The target is a co-chaperone DjlA N-terminal domain-containing protein from Planctomycetota: MNQQEQIQYLANIYNLAAADTNFQVEEDYLLQEIAKGIGAGYLETRKALDLSGQSDFTVKLPHRYSEKLRCLEDMLFVALSDKKLHEMEKETILTFAKQLGVNQEQMDIIRKETKERLKALGK

The starting binder is a nanobody of 124 residues: QVQLQESGGGLVQAGGSLRLSCTTSGFTLRAYIDSWFRQAPGEEREFVGEIIGVDGETRYADSVKGRFTISRDNAKNTFYLQMNSLKTEDTAVYYCARHIRVEVGGRYYRVGPWGQGTQVTVSS

Structure prediction before any mutation:
């Protein structure tokens, strides 16, 4: 994943995160974990925050299938971290799952593993 | 759980004015599009106008340009449709929506919840 791909990937996640008025330390830690997981540093994170707030911002899936699945998983990771899945987050995740051909059984597995991942972080 | 709620619909005479409100709750996004759509009986839902993102850029359907204005009050989690110089053709159920744009495989989608709708009736 090159720098521009990392910026778009993180911006997708940041667009869905409630990072402004409801920001919590746990959500910031989760966002740092996601950035680290794709090899992104401070520069990519800063540019992604700026991009995610632009008026014409569009959520764009990564090109490679494995990166698309990771993006879906990371969206779930952030969405479930506050113990409630908001409607916008749910609809975005379902739209991605449909376009990736992820069926209900696969989606249930991903959800279960995401909850275990959050549990391991004390969530 | 309802996340958008319209209000301010009703009966008004042609040439009159009406202001619709859409109250949003239960979520915050960094970038989003707040939109108004309408649906007359027997017709498809049609775009009326939108206000985009932080800088508040607006766009309108040709049929309402110059007569309708969208504004936003982020402190109240509310956006508005000010409708002036109303015509009988403006009679419809008006829906508010908050969307993000999503691109998958070169195709664009609007993703997000809709309000329940509010009736606007313009009498001659």
């Amino acid at each position: 994943m090159n720098q521009q791909e990392q910026i778009q990937y993180l911006a997708n996640i940041y667009n869905l995160a409630a990072a402004d008025t409801n920001f919590q330390v746990e959500e910031d830690y989760l966002l740092q974990e996601i950035a680290k997981g794709i090899g992104a540093g401070y520069l990519e994170t800063r540019k992604a925050l700026d991009l995610s707030g632009q008026s014409d911002f569009t959520v764009k899936l990564p090109h490679r299938y494995s990166e698309k699945l990771r993006c879906l998983e990371d969206m779930l990771f952030v969405a479930l971290s506050d113990k409630k899945l908001h409607e916008m987050e749910k609809e975005t995740i379902l739209t991605f799952a449909k376009q990736l051909g992820v069926n209900q059984e696969q989606m249930d597995i991903i959800r279960k593993e995401t909850k275990e991942r959050l549990k391991a972080l004390g969530k | 759980q309802v996340q958008l709620q319209e209000s301010g619909g009703g009966l008004v005479q042609a040439g009159g004015s009406l202001r619709l409100s859409c109250t949003t709750s239960g979520f915050t996004l960094r970038a989003y599009i707040d939109s108004w759509f309408r649906q007359a009986p027997g017709e498809e839902r049609e775009f009326v106008g939108e206000i985009i993102g932080v800088d508040g850029e607006t766009r309108y359907a040709d049929s309402v340009k110059g007569r309708f204005t969208i504004s936003r009050d982020n402190a109240k989690n509310t956006f508005y449709l000010q409708m002036n110089s109303l015509k009988t053709e403006d009679t419809a159920v008006y829906y508010c929506a908050r969307h993000i744009r999503v691109e998958v495989g070169g195709r664009y989608y609007r993703v997000g919840p809709w309000g329940q709708g509010t009736q606007v009736t313009v009498s001659s």

Residues are numbered sequentially along each chain, not by an antibody scheme. The site combines a target loop, running through Ser55 to Leu61, with a helical face bearing Met88, Phe96 and Gln99. The binder's CDR3 pairs backbone to backbone with the loop and lies against the helix, while CDR1 reaches target Leu49, Ser52 and Met88, and CDR2 meets target Ser55. All structures and binding effects here are predicted by computation, not measured.

What does serine in place of the binder's Val54 do? Predicted affinity stays about the same, and the starting design remains the incumbent, the best so far. Neither side chain makes a lasting target contact from this CDR2 position, which may be why trading a greasy group for a hydroxyl matters little.

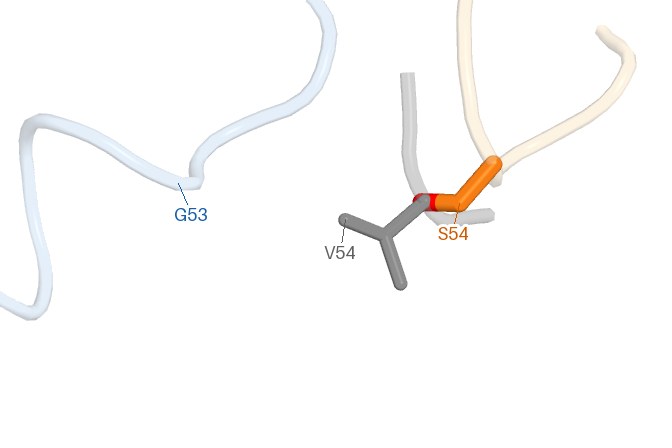
Serine in place of Val54 near target Gly53, with the old side chain gray, the new one orange and the target's residues blue. The close-ups each come from a single predicted structure, whose polar contacts are dashed; the discussion ignores those that don't recur across predictions.

How does the binder fare with proline in place of Leu29 and lysine in place of Asp55? Predicted affinity rises sharply, and this mutant becomes the incumbent. In CDR1, leucine rests on target Met88, whereas proline meets Asn15 as well. Binder Phe27 also settles against target Leu16 and Ala19, and binder Arg30 gains a backbone hydrogen bond with target Asn15. Lysine, meanwhile, gives up the aspartate's hydrogen bond to target Ser55. Proline's ring may hold CDR1 in a useful shape, but this mutant alone cannot separate the two mutations.

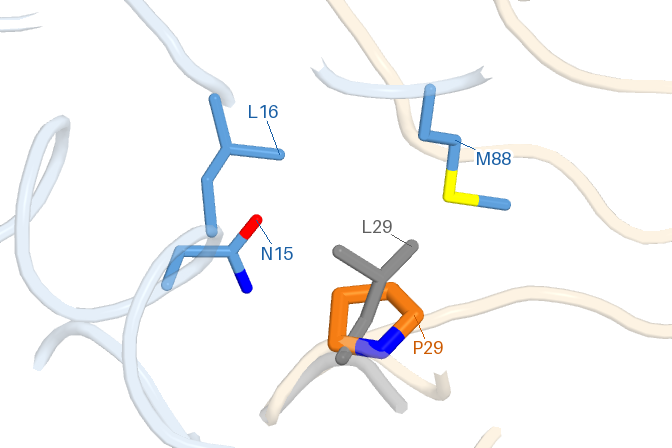
Proline in place of Leu29, with target Asn15, Leu16 and Met88.

What about valine in place of Phe27, together with histidine in place of Tyr108? The mutant is predicted to bind about as tightly as the incumbent, and neither mutation is kept. Valine retains target Ala19 and His86 and exchanges Leu16 for Lys84, while histidine loses the tyrosine's contact with target Thr58. Neither original ring seems essential.

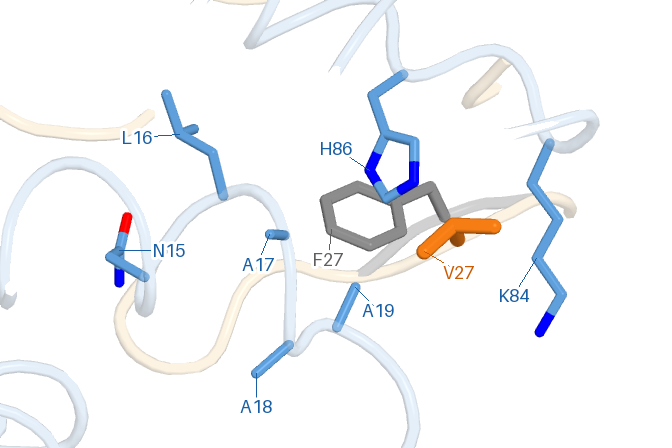
Valine in place of Phe27, with target Leu16, Ala19, Lys84 and His86 among the residues drawn.

What follows from glutamine in place of Pro29? Predicted affinity falls steeply, so proline stays. The incumbent's proline lies against target Asn15 and Met88, but the mutant cannot be placed reliably on the target, leaving its contacts unknown. A flexible, polar glutamine plausibly offers neither proline's compact packing nor its restraint on the backbone.

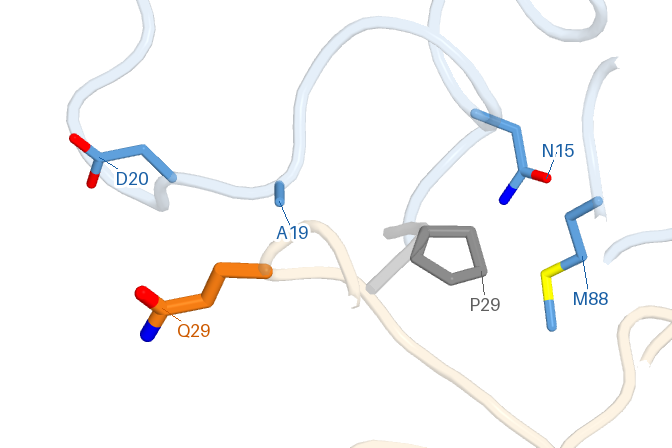
Glutamine in place of Pro29, overlaid on the incumbent's pose, with target Asn15, Ala19, Asp20 and Met88.

And leucine in place of Arg98, at the base of CDR3? This mutant is predicted to bind far more weakly and is set aside. Arginine leans on target Met88, which might seem a good partner for leucine, yet no trustworthy arrangement of the mutant complex emerges. That contact hardly explains so large a loss; perhaps arginine also supports the shape of CDR3.

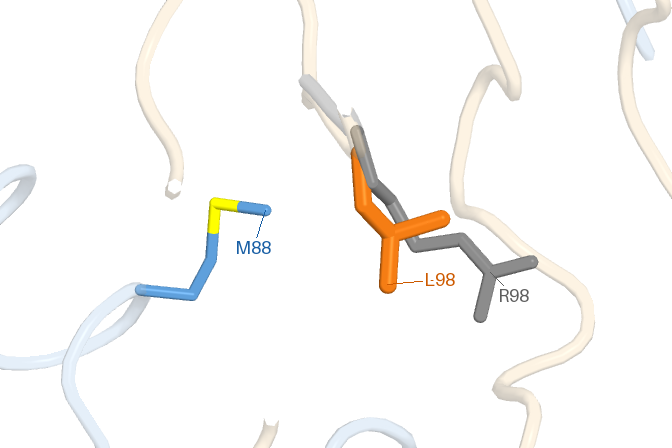
Leucine in place of Arg98, beside target Met88.

Farther along CDR3, what comes of aspartate in place of Gly105? Predicted affinity rises, giving a new incumbent. Glycine has no stable partner, whereas aspartate forms a salt bridge with target Lys68. Elsewhere, binder Val111 picks up target Thr95, and binder Ala31 loses target Gly53. The pairing of opposite charges is the likeliest source of the gain.

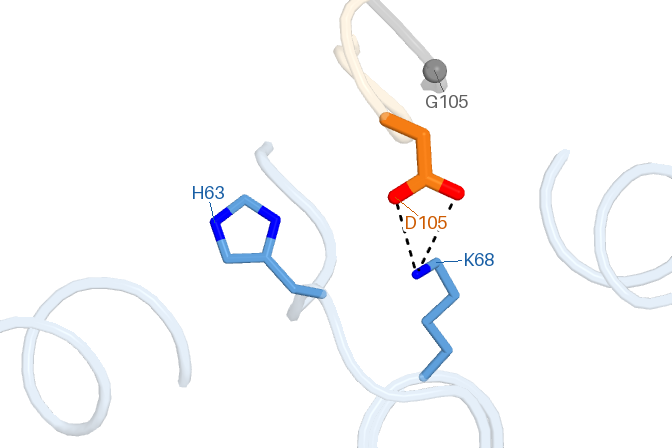
Aspartate in place of Gly105, with target His63 and Lys68.

What happens with aspartate in place of Lys55, the residue the binder starts with? The mutant is predicted to bind more tightly and takes over as incumbent. Where lysine finds no regular partner, aspartate accepts a hydrogen bond from target Ser55, and binder Val54 now rests against that serine too. This suggests that the earlier double mutant owes its advantage to proline, in spite of the lysine.

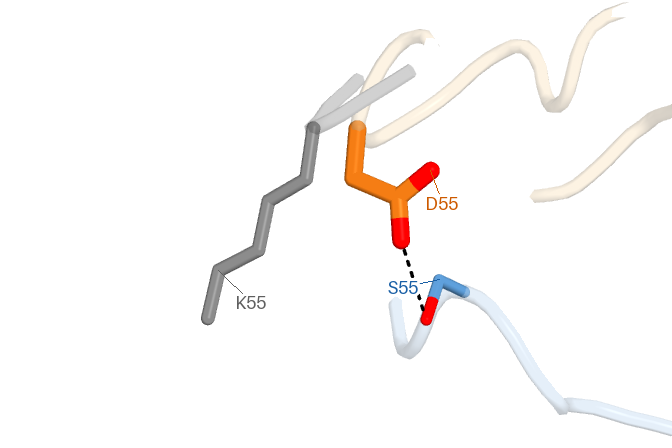
Aspartate in place of Lys55, beside target Ser55.

How does alanine in place of Asp105 compare? Predicted affinity falls, and aspartate is retained. The salt bridge to target Lys68 disappears, leaving a methyl group that only grazes target Gln99. Binder Tyr109 also loses its hold on Gln99, and binder Val111 parts from target Thr95. With both glycine and alanine ranking below aspartate, the carboxylate appears to be what counts.

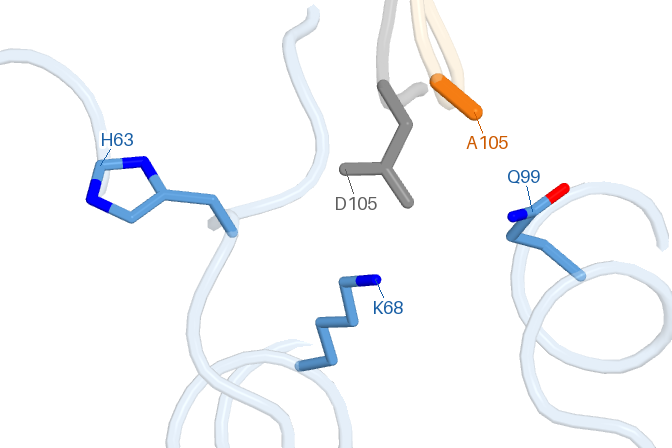
Alanine in place of Asp105, with target His63, Lys68 and Gln99.

What is the effect of tyrosine in place of Val102 with histidine in place of Tyr109? The pair is predicted to bind more weakly, so the incumbent stands. Valine contacts target Phe96; the larger tyrosine adds Val59, Thr95 and a hydrogen bond to Gln99. Histidine, however, merely brushes Gln99, where Tyr109 both packs and forms a hydrogen bond. Binder Phe27 also loses target Ala19, and the backbone of binder Gly112 loses its bond to target Glu91. The added contacts apparently fail to cover the losses, though either mutation could be responsible.

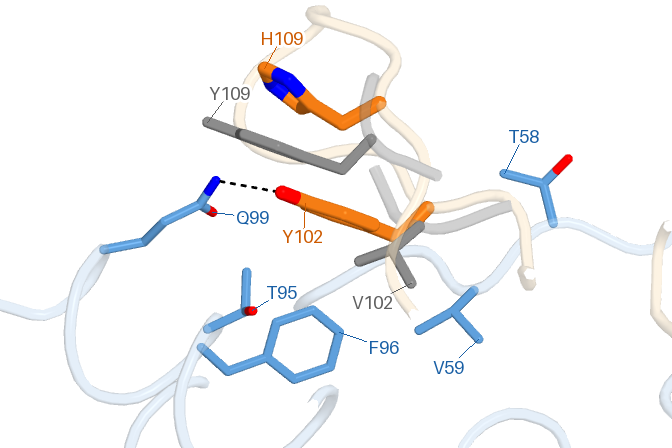
Tyrosine in place of Val102 and histidine in place of Tyr109, with target Thr58, Val59, Thr95, Phe96 and Gln99.

Where do asparagine in place of Ile52 and isoleucine in place of Val104 lead? Predicted affinity rises, and both pass into the new incumbent. Asparagine still sits against target Ser55, and its amide adds a hydrogen bond to that residue's backbone. Ile104 meets the same target Leu61, Phe96 and Gln99 as valine, perhaps filling the space better with its extra carbon. Binder Pro29 also gains target Leu16. How the two mutations share the benefit is unresolved.

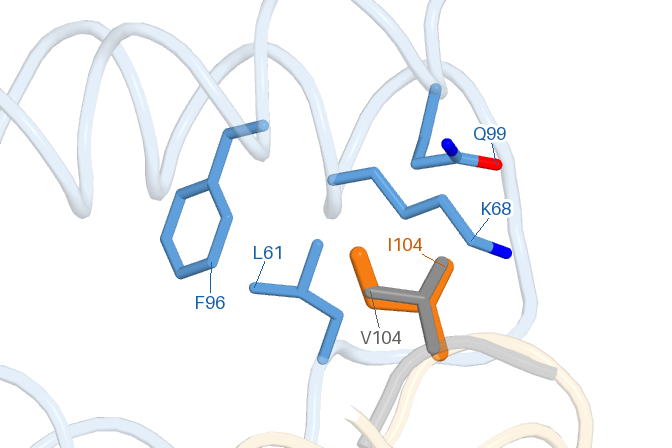
Isoleucine in place of Val104, with target Leu61, Lys68, Phe96 and Gln99.

What does arginine in place of Gly112 bring? It brings a fall in predicted affinity, and glycine stays. Glycine lightly touches target Met88 and Glu91, but arginine makes no persistent contact, even with that glutamate. Binder Arg98 gains contact with target Met88, while binder Pro29 loses it and binder Asn52 stops packing against target Ser55. A long side chain here may unsettle the fit of the other loops.

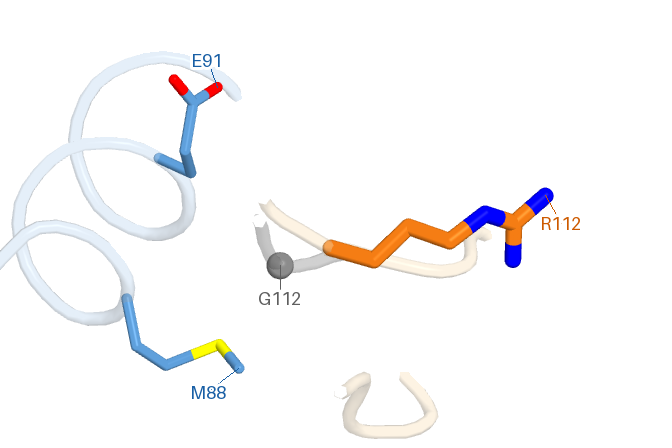
Arginine in place of Gly112, with target Met88 and Glu91.

What of two aromatic rings, tyrosine in place of Glu103 and phenylalanine in place of Val111? The mutant is predicted to bind more weakly and is not carried forward. Tyrosine preserves the backbone bonds to target Val59 and Leu61 and the contact with Lys60. Phenylalanine keeps target Thr95 but trades Glu91 and Thr92 for Phe96 and Gln99. Binder Gln3 and Phe27 gain target Met88 and Glu89, respectively, but Phe27 loses target Ala19 and His86, and binder Pro29 loses target Leu16. Bulk at position 111 may shift the binder, although neither mutation is tested alone.

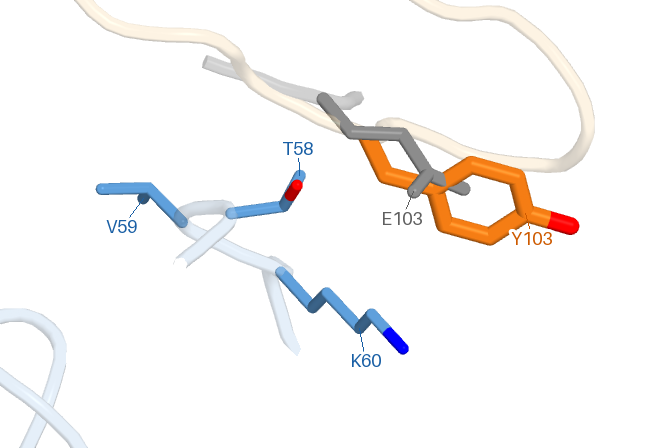
Tyrosine in place of Glu103, with target Thr58, Val59 and Lys60.

How about tyrosine in place of Arg101 alongside methionine in place of Gly112? Predicted affinity falls a long way, and the incumbent holds. Arg101 lies on target Thr58 and pairs with the backbone of Val59, while Gly112 skims target Met88 and Glu91. The mutant's position is too uncertain for its contacts to be read. The result fits a lack of room at position 112, but the loss of Arg101 could matter as much.

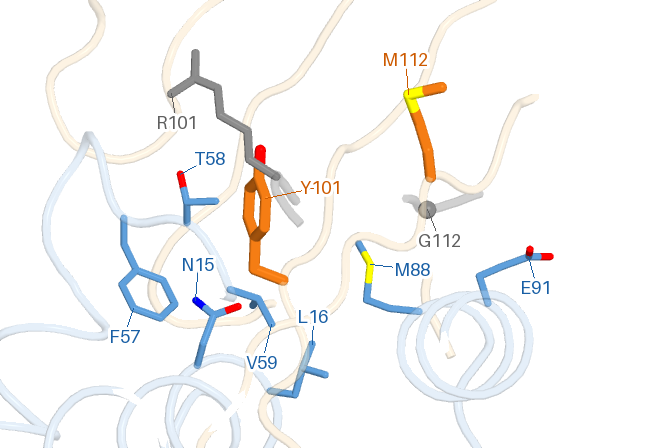
Tyrosine in place of Arg101 and methionine in place of Gly112, overlaid on the incumbent's pose, with target residues including Thr58, Val59, Met88 and Glu91.

What results from proline in place of Tyr108? Predicted affinity is essentially unchanged, and tyrosine is kept. In the incumbent it has only a glancing contact with target Thr58, and proline has no steady one, though binder Arg101 gains a hydrogen bond to the backbone of target Ser55. As with histidine earlier, this position appears to contribute little.

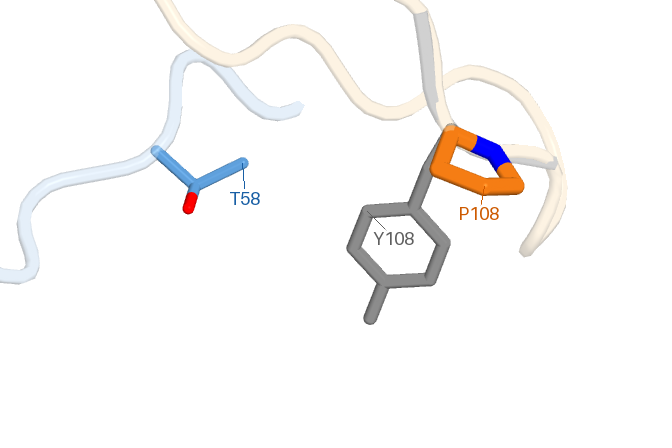
Proline in place of Tyr108, near target Thr58.

And isoleucine in place of Phe27? Predicted affinity holds about level, so the incumbent remains. Phenylalanine covers target Leu16, Ala19 and His86, whereas isoleucine meets His86 and Glu89, and binder Arg98 gains target Met88. Taken with the valine mutant, this suggests that several hydrophobic side chains can find comparable footing here.

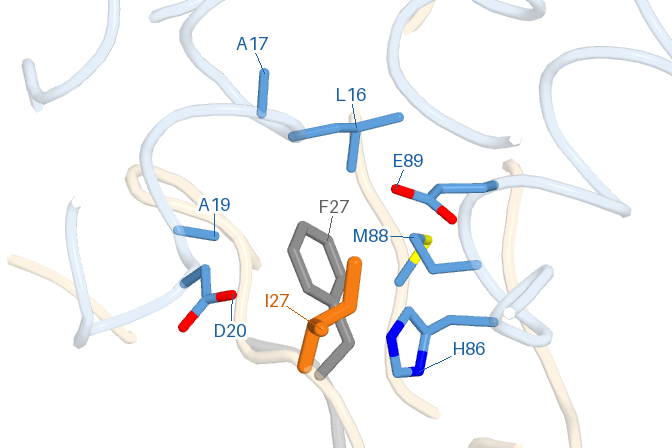
Isoleucine in place of Phe27, with target residues including Leu16, Ala19, His86 and Glu89.

The best design overall carries proline in place of Leu29, asparagine in place of Ile52, isoleucine in place of Val104 and aspartate in place of Gly105, with Asp55 restored. It is predicted to bind far more tightly than the start, through a confidently modelled interface.

Its sequence is: QVQLQESGGGLVQAGGSLRLSCTTSGFTPRAYIDSWFRQAPGEEREFVGEINGVDGETRYADSVKGRFTISRDNAKNTFYLQMNSLKTEDTAVYYCARHIRVEIDGRYYRVGPWGQGTQVTVSS

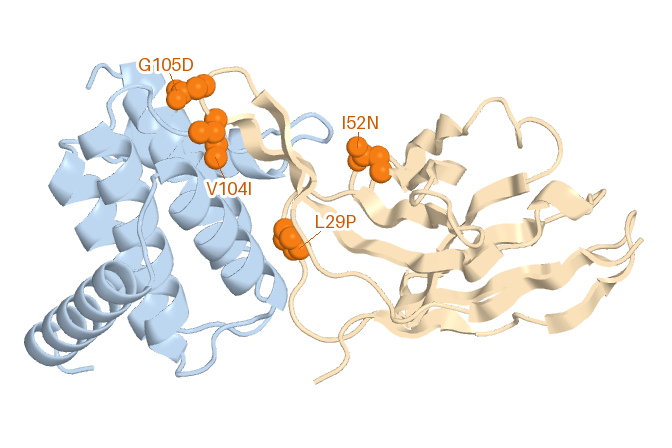
The whole final complex, with the target pale blue, the binder pale orange and the side chains that differ from the start as orange spheres.

What, then, does this target want? The predictions favor a CDR3 whose backbone at positions 101 and 103 pairs with target Val59 and Leu61, with branched hydrophobic residues at 102, 104 and 111 against the helix bearing target Thr92, Thr95 and Phe96. Around that core, they favor aspartate at 105 for target Lys68, and the best design retains tyrosine at 109 for target Gln99. In CDR1 they favor proline at 29 against target Asn15, Leu16 and Met88, beside an Arg30 that bonds to target Asn15, Leu49 and Ser52. In CDR2 they favor hydrogen-bonding partners for target Ser55: aspartate at 55 and possibly asparagine at 52.

Binder positions 27, 54 and 108 tolerate the replacements tried. The predictions argue against glutamine at 29, lysine at 55, leucine at 98, loss of the charge at 105 and long side chains at 112. Aromatic rings at 101, 102, 103 and 111 also look unpromising, though each is seen only alongside another mutation.